# Fitting a nanobody to a helix and strand of a putative resolvase

On the surface of a putative resolvase from Pseudomonadota, a helix leads through a short loop into a beta strand. The starting nanobody covered this patch, with CDR1 and CDR2 on the helix and CDR3 along the strand.

Target sequence: MTMELVGYARVSTTDQDLTHQVEVLTAAGCRKIFSEKISGTKKEGRQAFDECLDYMRDGDTLMVTRIDRLSRSLRDLQNLVYDLEQKNIKLRATEQAVLSH

Starting nanobody: QVQLQESGGGLVQAGGSLRLSCTTSGFTGNNYVASWFRQAPGEEREFVGAIYMFGGGTDYADSVKGRFTISRDNAKNTFYLQMNSLKTEDTAVYYCAKRGADPNGGVYDVKDYWGQGTQVTVSS

Folding the sequences together gives this model.
């Protein structure tokens, strides 16, 4: 059994920001990184995020550079964290201090 | 096909300086972290330092901080390790590396790519 770091990167405007997020996630040890470029739309178009979660296994860690890459509202974030916990997926942010499991 | 080639190794007296180069080819994107590692006889390969694409950020092992500097020249597809104030314990084979991937449909399958190594010998 191998625990894996899986990255998720999301940008709305520039390829440079995507490249930066991927670079940071790569340096943090992610072996696979899913990305989305959301142009002019809200976060509800999260096909790559859903694919990311489908890829992940029990005990894996989801890595993002900042938590706000996952949600724009506290309620949505709380629901996401609950869903991750039900799947036994840990959540970490490279630029933020602490998240509950 | 991806290639990395170190150059600039050699023999130098303690207190001296040496600059290593890593020339790369076959990398199609900017999603690769450039780094240096070294391996002394009978020891495990150890991290020396890394340089990031954006912001120019660097990270170094404690044993080399203040003496070694990583830089890059993207126009030449080359990154460097400037080694100053060399000590006999810096004697090792030095490897350059890139870690990353190009995307395939928005998915990055991260891989490590290594050079062949160049010998640095610091004499007392």
């Amino acid at each position: 059994m191998t625990m894996e770091l899986v990255g998720y990167a999301r940008v709305s405007t520039t390829d440079q920001d995507l490249t930066h997020q991927v670079e940071v996630l790569t340096a943090a040890g992610c072996r696979k990184i899913f990305s989305e470029k959301i142009s002019g739309t809200k976060k509800e178009g999260r096909q790559a995020f859903d694919e990311c979660l489908d890829y992940m296994r029990d005990g894996d860690t989801l890595m993002v550079t900042r938590i706000d890459r996952l949600s724009r509202s506290l309620r949505d974030l709380q629901n996401l964290v609950y869903d991750l916990e039900q799947k036994n997926i840990k959540l970490r942010a490279t630029e933020q201090a602490v998240l509950s499991h | 096909q991806v290639q990395l080639q170190e150059s600039g190794g050699g023999l130098v007296q303690a207190g001296g300086s040496l600059r290593l180069s890593c020339t790369t080819s076959g990398f199609t994107g900017n999603n690769y972290v450039a780094s240096w590692f070294r391996q002394a006889p009978g020891e495990e390969r150890e991290f020396v330092g890394a340089i990031y694409m954006f912001g120019g950020g660097t990270d170094y092992a404690d044993s080399v901080k203040g003496r070694f500097t990583i830089s890059r020249d993207n126009a030449k597809n080359t990154f460097y390790l400037q080694m100053n104030s060399l000590k006999t314990e810096d004697t090792a084979v030095y490897y350059c590396a890139k870690r990353g991937a190009d995307p395939n449909g928005g998915v990055y399958d991260v891989k490590d790519y290594w050079g062949q190594g160049t010998q640095v010998t610091v004499s007392s």

All structures and binding effects here were computed rather than measured. Numbering runs sequentially along each chain, without an antibody scheme, and every substitution belongs to the binder.

## The helix face and the neighboring strand

The first candidate, Y32H, was predicted to bind far more weakly than the start. The CDR1 tyrosine had only grazed target E23, yet with histidine the binder could not be placed reliably. So marginal a contact does not explain the loss.

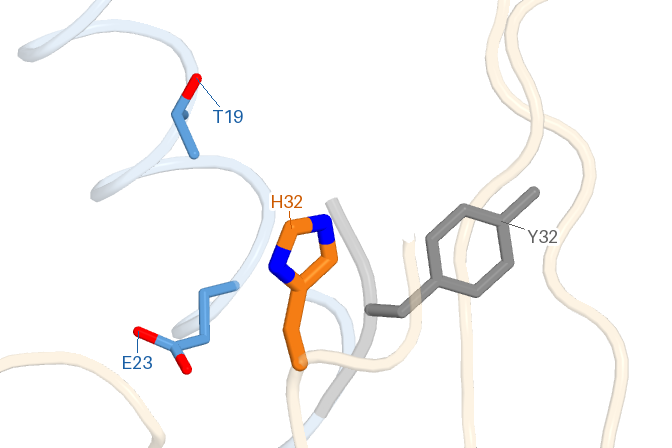
Y32H near target T19 and E23, with the old side chain gray, the new one orange and target residues blue. Here and below, any dashes link polar atoms that lie close in one sampled model; the text follows the consensus of the predictions, so the two can differ.

Applied to the starting design, Y52K was predicted to be detrimental. The CDR2 tyrosine had rested against target E23 and A27, whereas lysine hardly reached either. Binder F54 picked up contact with target E23, apparently too little to compensate.

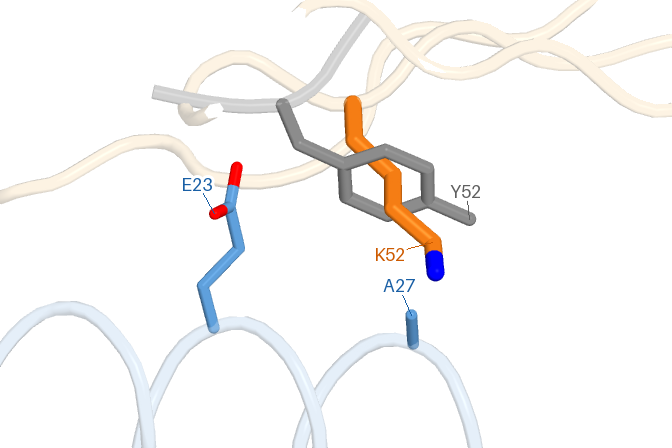
Y52K beside target E23 and A27.

Following F54K and Y108F together, modelled binding was much weaker, with no dependable pose. In CDR2, F54 had covered target Q16, T19 and H20. In CDR3, Y108 had lain against target V22 and I33, pairing backbones with the latter. Either substitution could have been responsible.

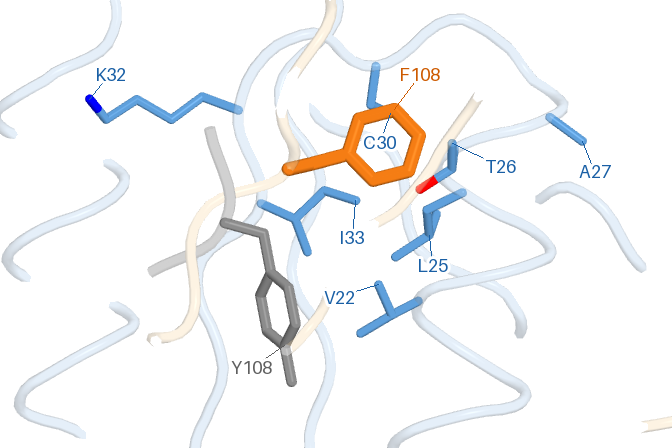
Y108F laid onto the earlier pose, near target V22, K32 and I33.

With N31L and G55T, predicted binding got better, and this candidate became the current lead. Glycine 55 in CDR2 had made no lasting contact, but threonine hydrogen-bonded to target E23 through backbone and side chain, a natural match for a carboxylate. In CDR1, position 31 let go of target V22, while Y32 settled onto target V22, E23 and T26. Binder F54 left target H20. The new bonds plausibly helped, though neither substitution was tested alone.

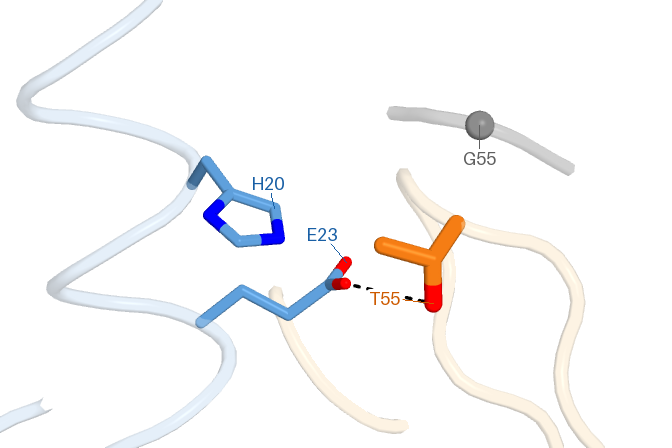
G55T beside target H20 and E23.

## CDR3 along the strand, aromatics on the helix

The prediction for Y108F with D109E was unfavorable against the current lead. F108 kept its backbone bond to target I33 and added contact with target L18 and S35, while E109 preserved the salt bridge to target K32. These contacts offer no clear reason for the decline.

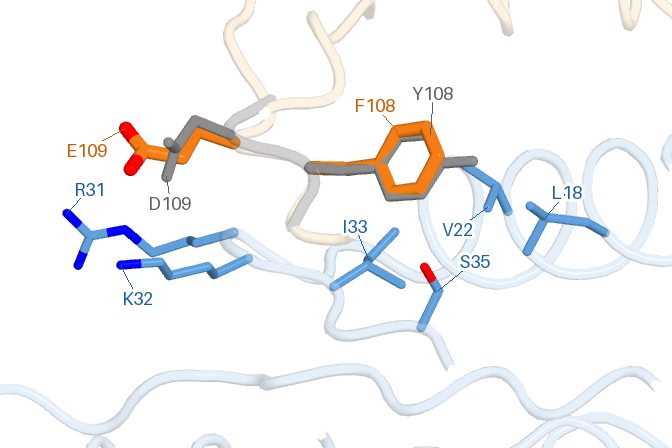
Y108F and D109E among target L18, V22, K32, I33 and S35.

Computed binding went down sharply with N30D and Y108N, and the binder sat differently. N108 touched target F34, having lost the tyrosine's hold on target V22 and I33. In CDR1, previously unengaged position 30 now put a negative charge near target D15. Both lost packing and repulsion may have contributed.

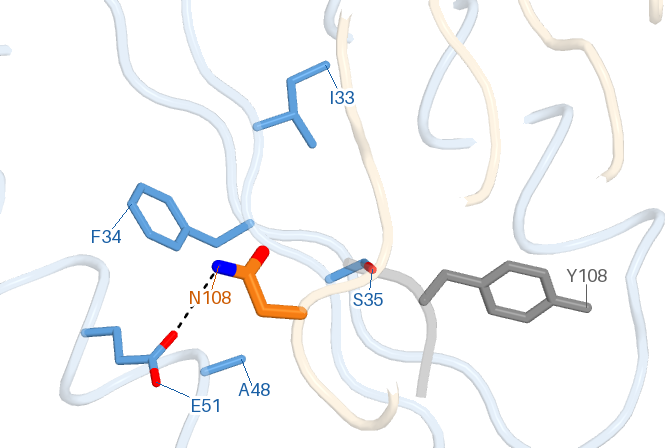
Y108N near target I33, F34 and S35, with the old binder laid onto the new pose.

A candidate carrying Y32R and F54L was predicted to bind more weakly than the current lead. R32 retained target E23 and T26 but lost V22, and L54 traded target T19 for H20. Binder Y52 also slipped off target E23. Arginine may cover the helix less well than a flat ring, but its effect was not isolated.

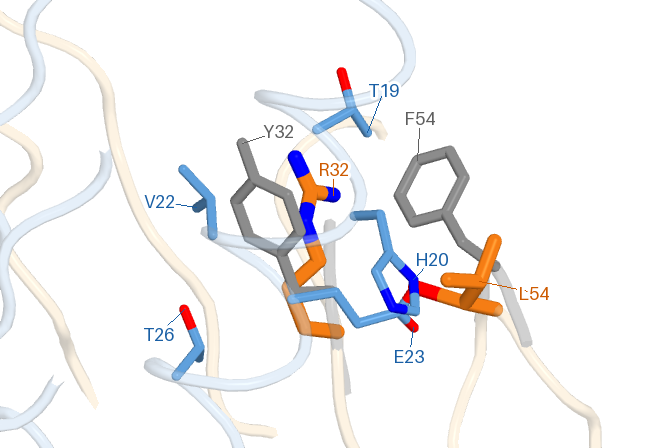
Y32R and F54L against target T19, H20, V22, E23 and T26.

V110I was predicted to be beneficial and was carried forward. This CDR3 position kept its backbone pairing with target R31, and the larger side chain reached target T26 and I33. Its extra carbon probably filled space between helix and strand. Elsewhere, binder T55 met target H20 and binder D109 leaned on target K32, although binder R99 now lay near the similarly positive target R31.

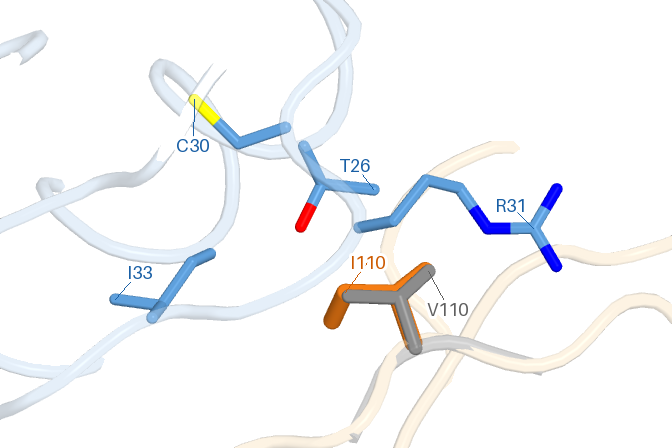
V110I among target T26, C30, R31 and I33.

## Small side chains in CDR3

Following A101I, the binder was expected to hold far less tightly than the current lead. Alanine had no persistent target contact, yet isoleucine left no trustworthy pose. The contacts are silent on why, though a bulky branched residue might disturb the loop's shape.

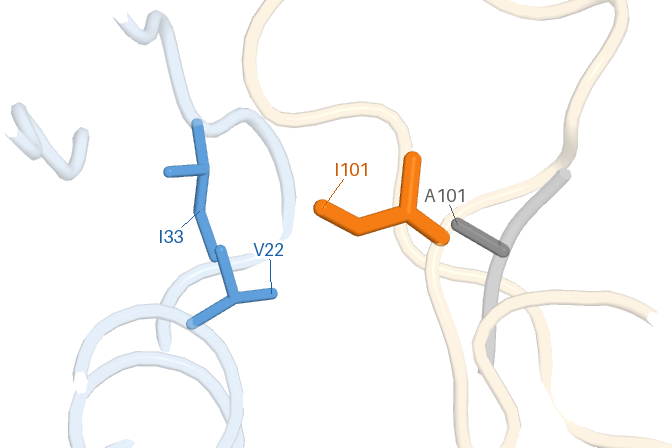
A101I laid onto the earlier pose, near target V22 and I33.

When it came to G106A and D112E, modelled binding got worse. A106 maintained the backbone bonds to target S35, but E112 lost the aspartate's salt bridge to target R31. Binder Y32 also left the helix. New contacts from binder L31 to target T19 and binder R99 to target G29 apparently did not make up the difference.

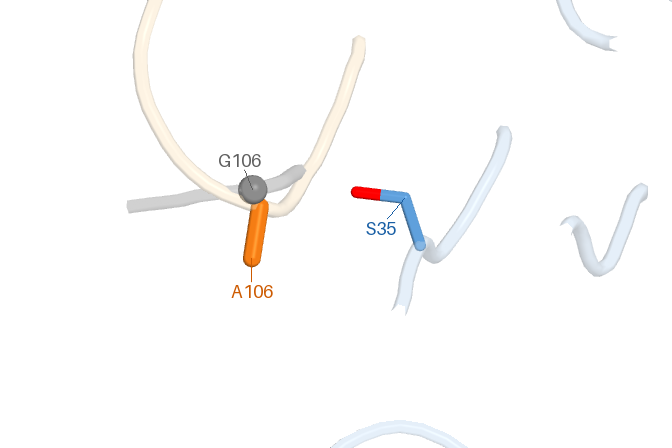
G106A beside target S35.

V107I had essentially no predicted effect and was not kept. Both side chains lay against target K32 and F34, suggesting that valine already covered the useful surface there.

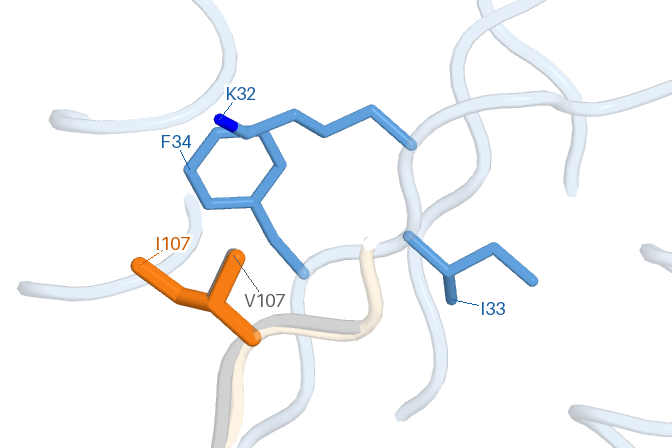
V107I over target K32, I33 and F34.

## CDR2 around the helix's glutamate

Predicted binding went up with Y52K and R99S, making this candidate the current lead. Lysine now lay along target E23, V24 and A27, where its long, positively tipped chain could suit a partly nonpolar, partly acidic surface. In CDR3, S99 gave up the arginine's hydrogen bond to the target T26 backbone but removed a positive charge near target R31. That relief may have helped, although this comparison could not divide the credit.

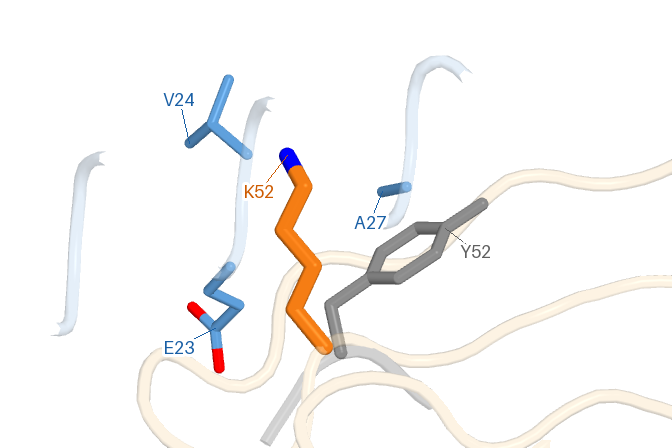
Y52K against target E23, V24 and A27.

The F54G candidate was computed to bind about as strongly as the current lead, which stayed in place. Glycine lost the ring's packing on target T19 and E23 but retained the backbone bond to E23, while binder M53 and T55 each gave up hydrogen bonding there, in whole or in part. The ring therefore seemed dispensable in this setting.

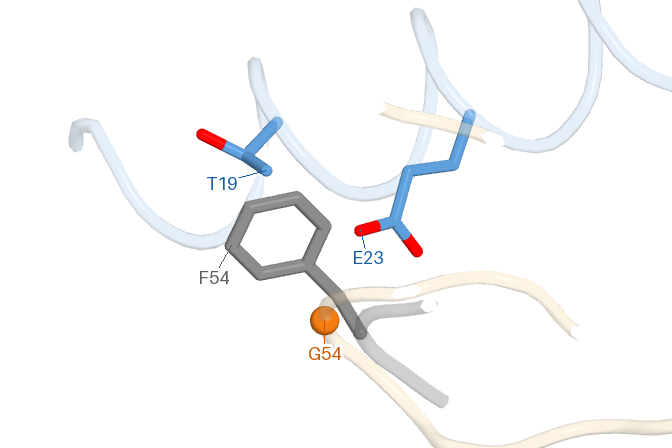
F54G beside target T19 and E23.

Applied together, Y32L and F54R were predicted to harm binding. R54 reproduced the phenylalanine's contacts, whereas L32 touched only target E23, abandoning V22 and T26. Binder T55 also lost packing on target E23. Reduced helix coverage at position 32 is a plausible but unisolated cause.

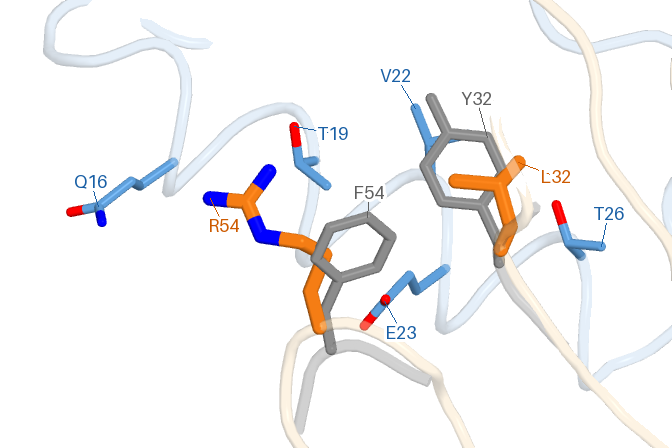
Y32L and F54R near target T19, V22, E23 and T26.

Following the reversal K52Y, the binder was expected to hold less tightly. Tyrosine touched target E23 and A27 but missed V24, even as binder F54 gained target Q16 and H20. Lysine was thus preferred here, having been worse in the starting design, so its value appears to depend on the other substitutions.

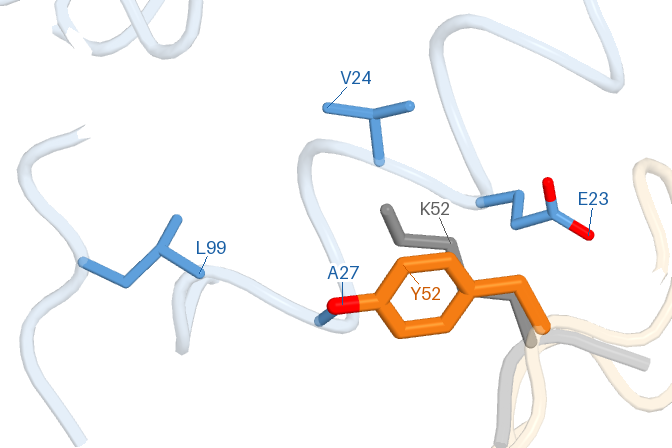
K52Y near target E23, V24, A27 and L99.

With F54N, modelled binding got much worse. The binder adopted another pose, in which asparagine had no stable contact and the backbone bond to target E23 was gone. Because glycine had been tolerated, losing the ring cannot alone explain this. Asparagine may have favored a different loop conformation.

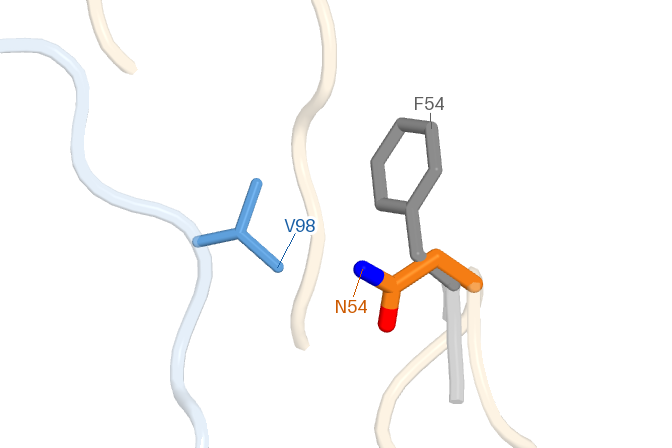
F54N near target V98, with the old binder laid onto the new pose.

## The strand edge

The prediction for G106N with Y108W was strongly unfavorable. Backbone pairing survived, N106 reached target A48 and E51, and W108 added target L18 and a hydrogen bond to target S35. However, binder Y32 lost target T26, and binder T55 lost packing on target E23. Extra bulk at the strand may have eased the other loops off the helix.

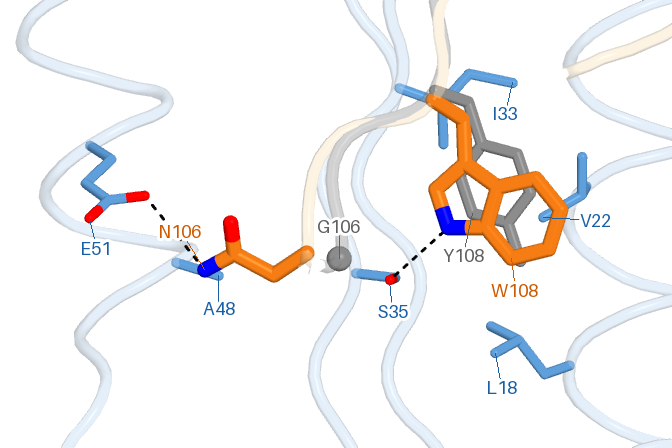
Y108W and G106N among target L18, V22, I33, S35, A48 and E51.

Computed binding fell steeply with D109S and I110A, and no reliable pose emerged. Serine removed the charge that had paired with target K32, while alanine removed most of the side chain lying on target R31 and I33. Either loss could have mattered.

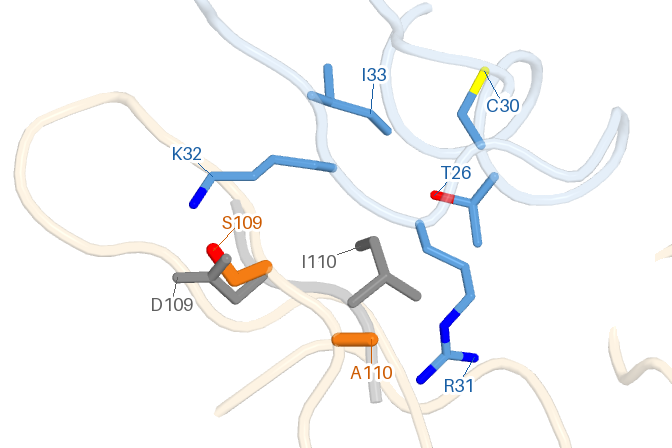
I110A and D109S near target T26, R31, K32 and I33.

## What this surface wants from a binder

The best design overall came from the Y52K and R99S candidate and also carried N31L, G55T and V110I. It was predicted to bind far better than the start, with a confidently modelled interface.

Final nanobody: QVQLQESGGGLVQAGGSLRLSCTTSGFTGNLYVASWFRQAPGEEREFVGAIKMFTGGTDYADSVKGRFTISRDNAKNTFYLQMNSLKTEDTAVYYCAKSGADPNGGVYDIKDYWGQGTQVTVSS

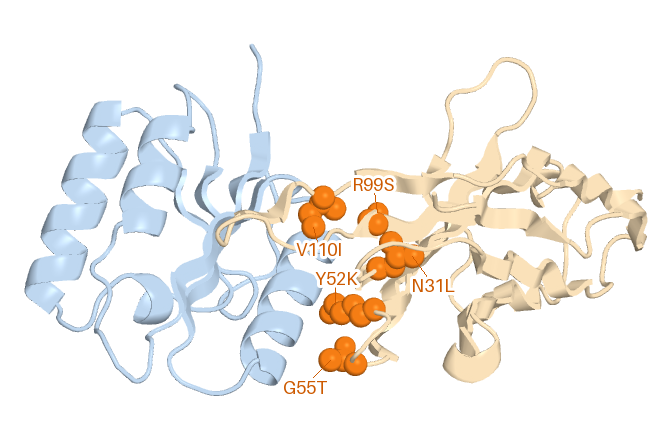
The final complex, with the target pale blue, the binder pale orange and side chains that differ from the start as orange spheres.

Along the strand, the predictions favor backbone pairing from binder G106, Y108 and I110 to target S35, I33 and R31, respectively. They prefer isoleucine to valine at 110 and accept either at 107. Binder D109 and D112 supply negative partners for target K32 and R31. Every candidate that altered binder G106, Y108, D109 or D112 fared worse, though always with a second substitution.

On the helix, the predictions favor tyrosine at binder position 32 and CDR2 hydrogen-bond donors around target E23, including T55, which arrived with L31. Lysine at 52 suits the later design, with its small, neutral S99. Position 54 accepts phenylalanine or glycine.

They argue against histidine at 32, asparagine at 54 and isoleucine at 101, and more tentatively against placing like charges face to face or adding bulk at 106 and 108 merely to touch more of the target.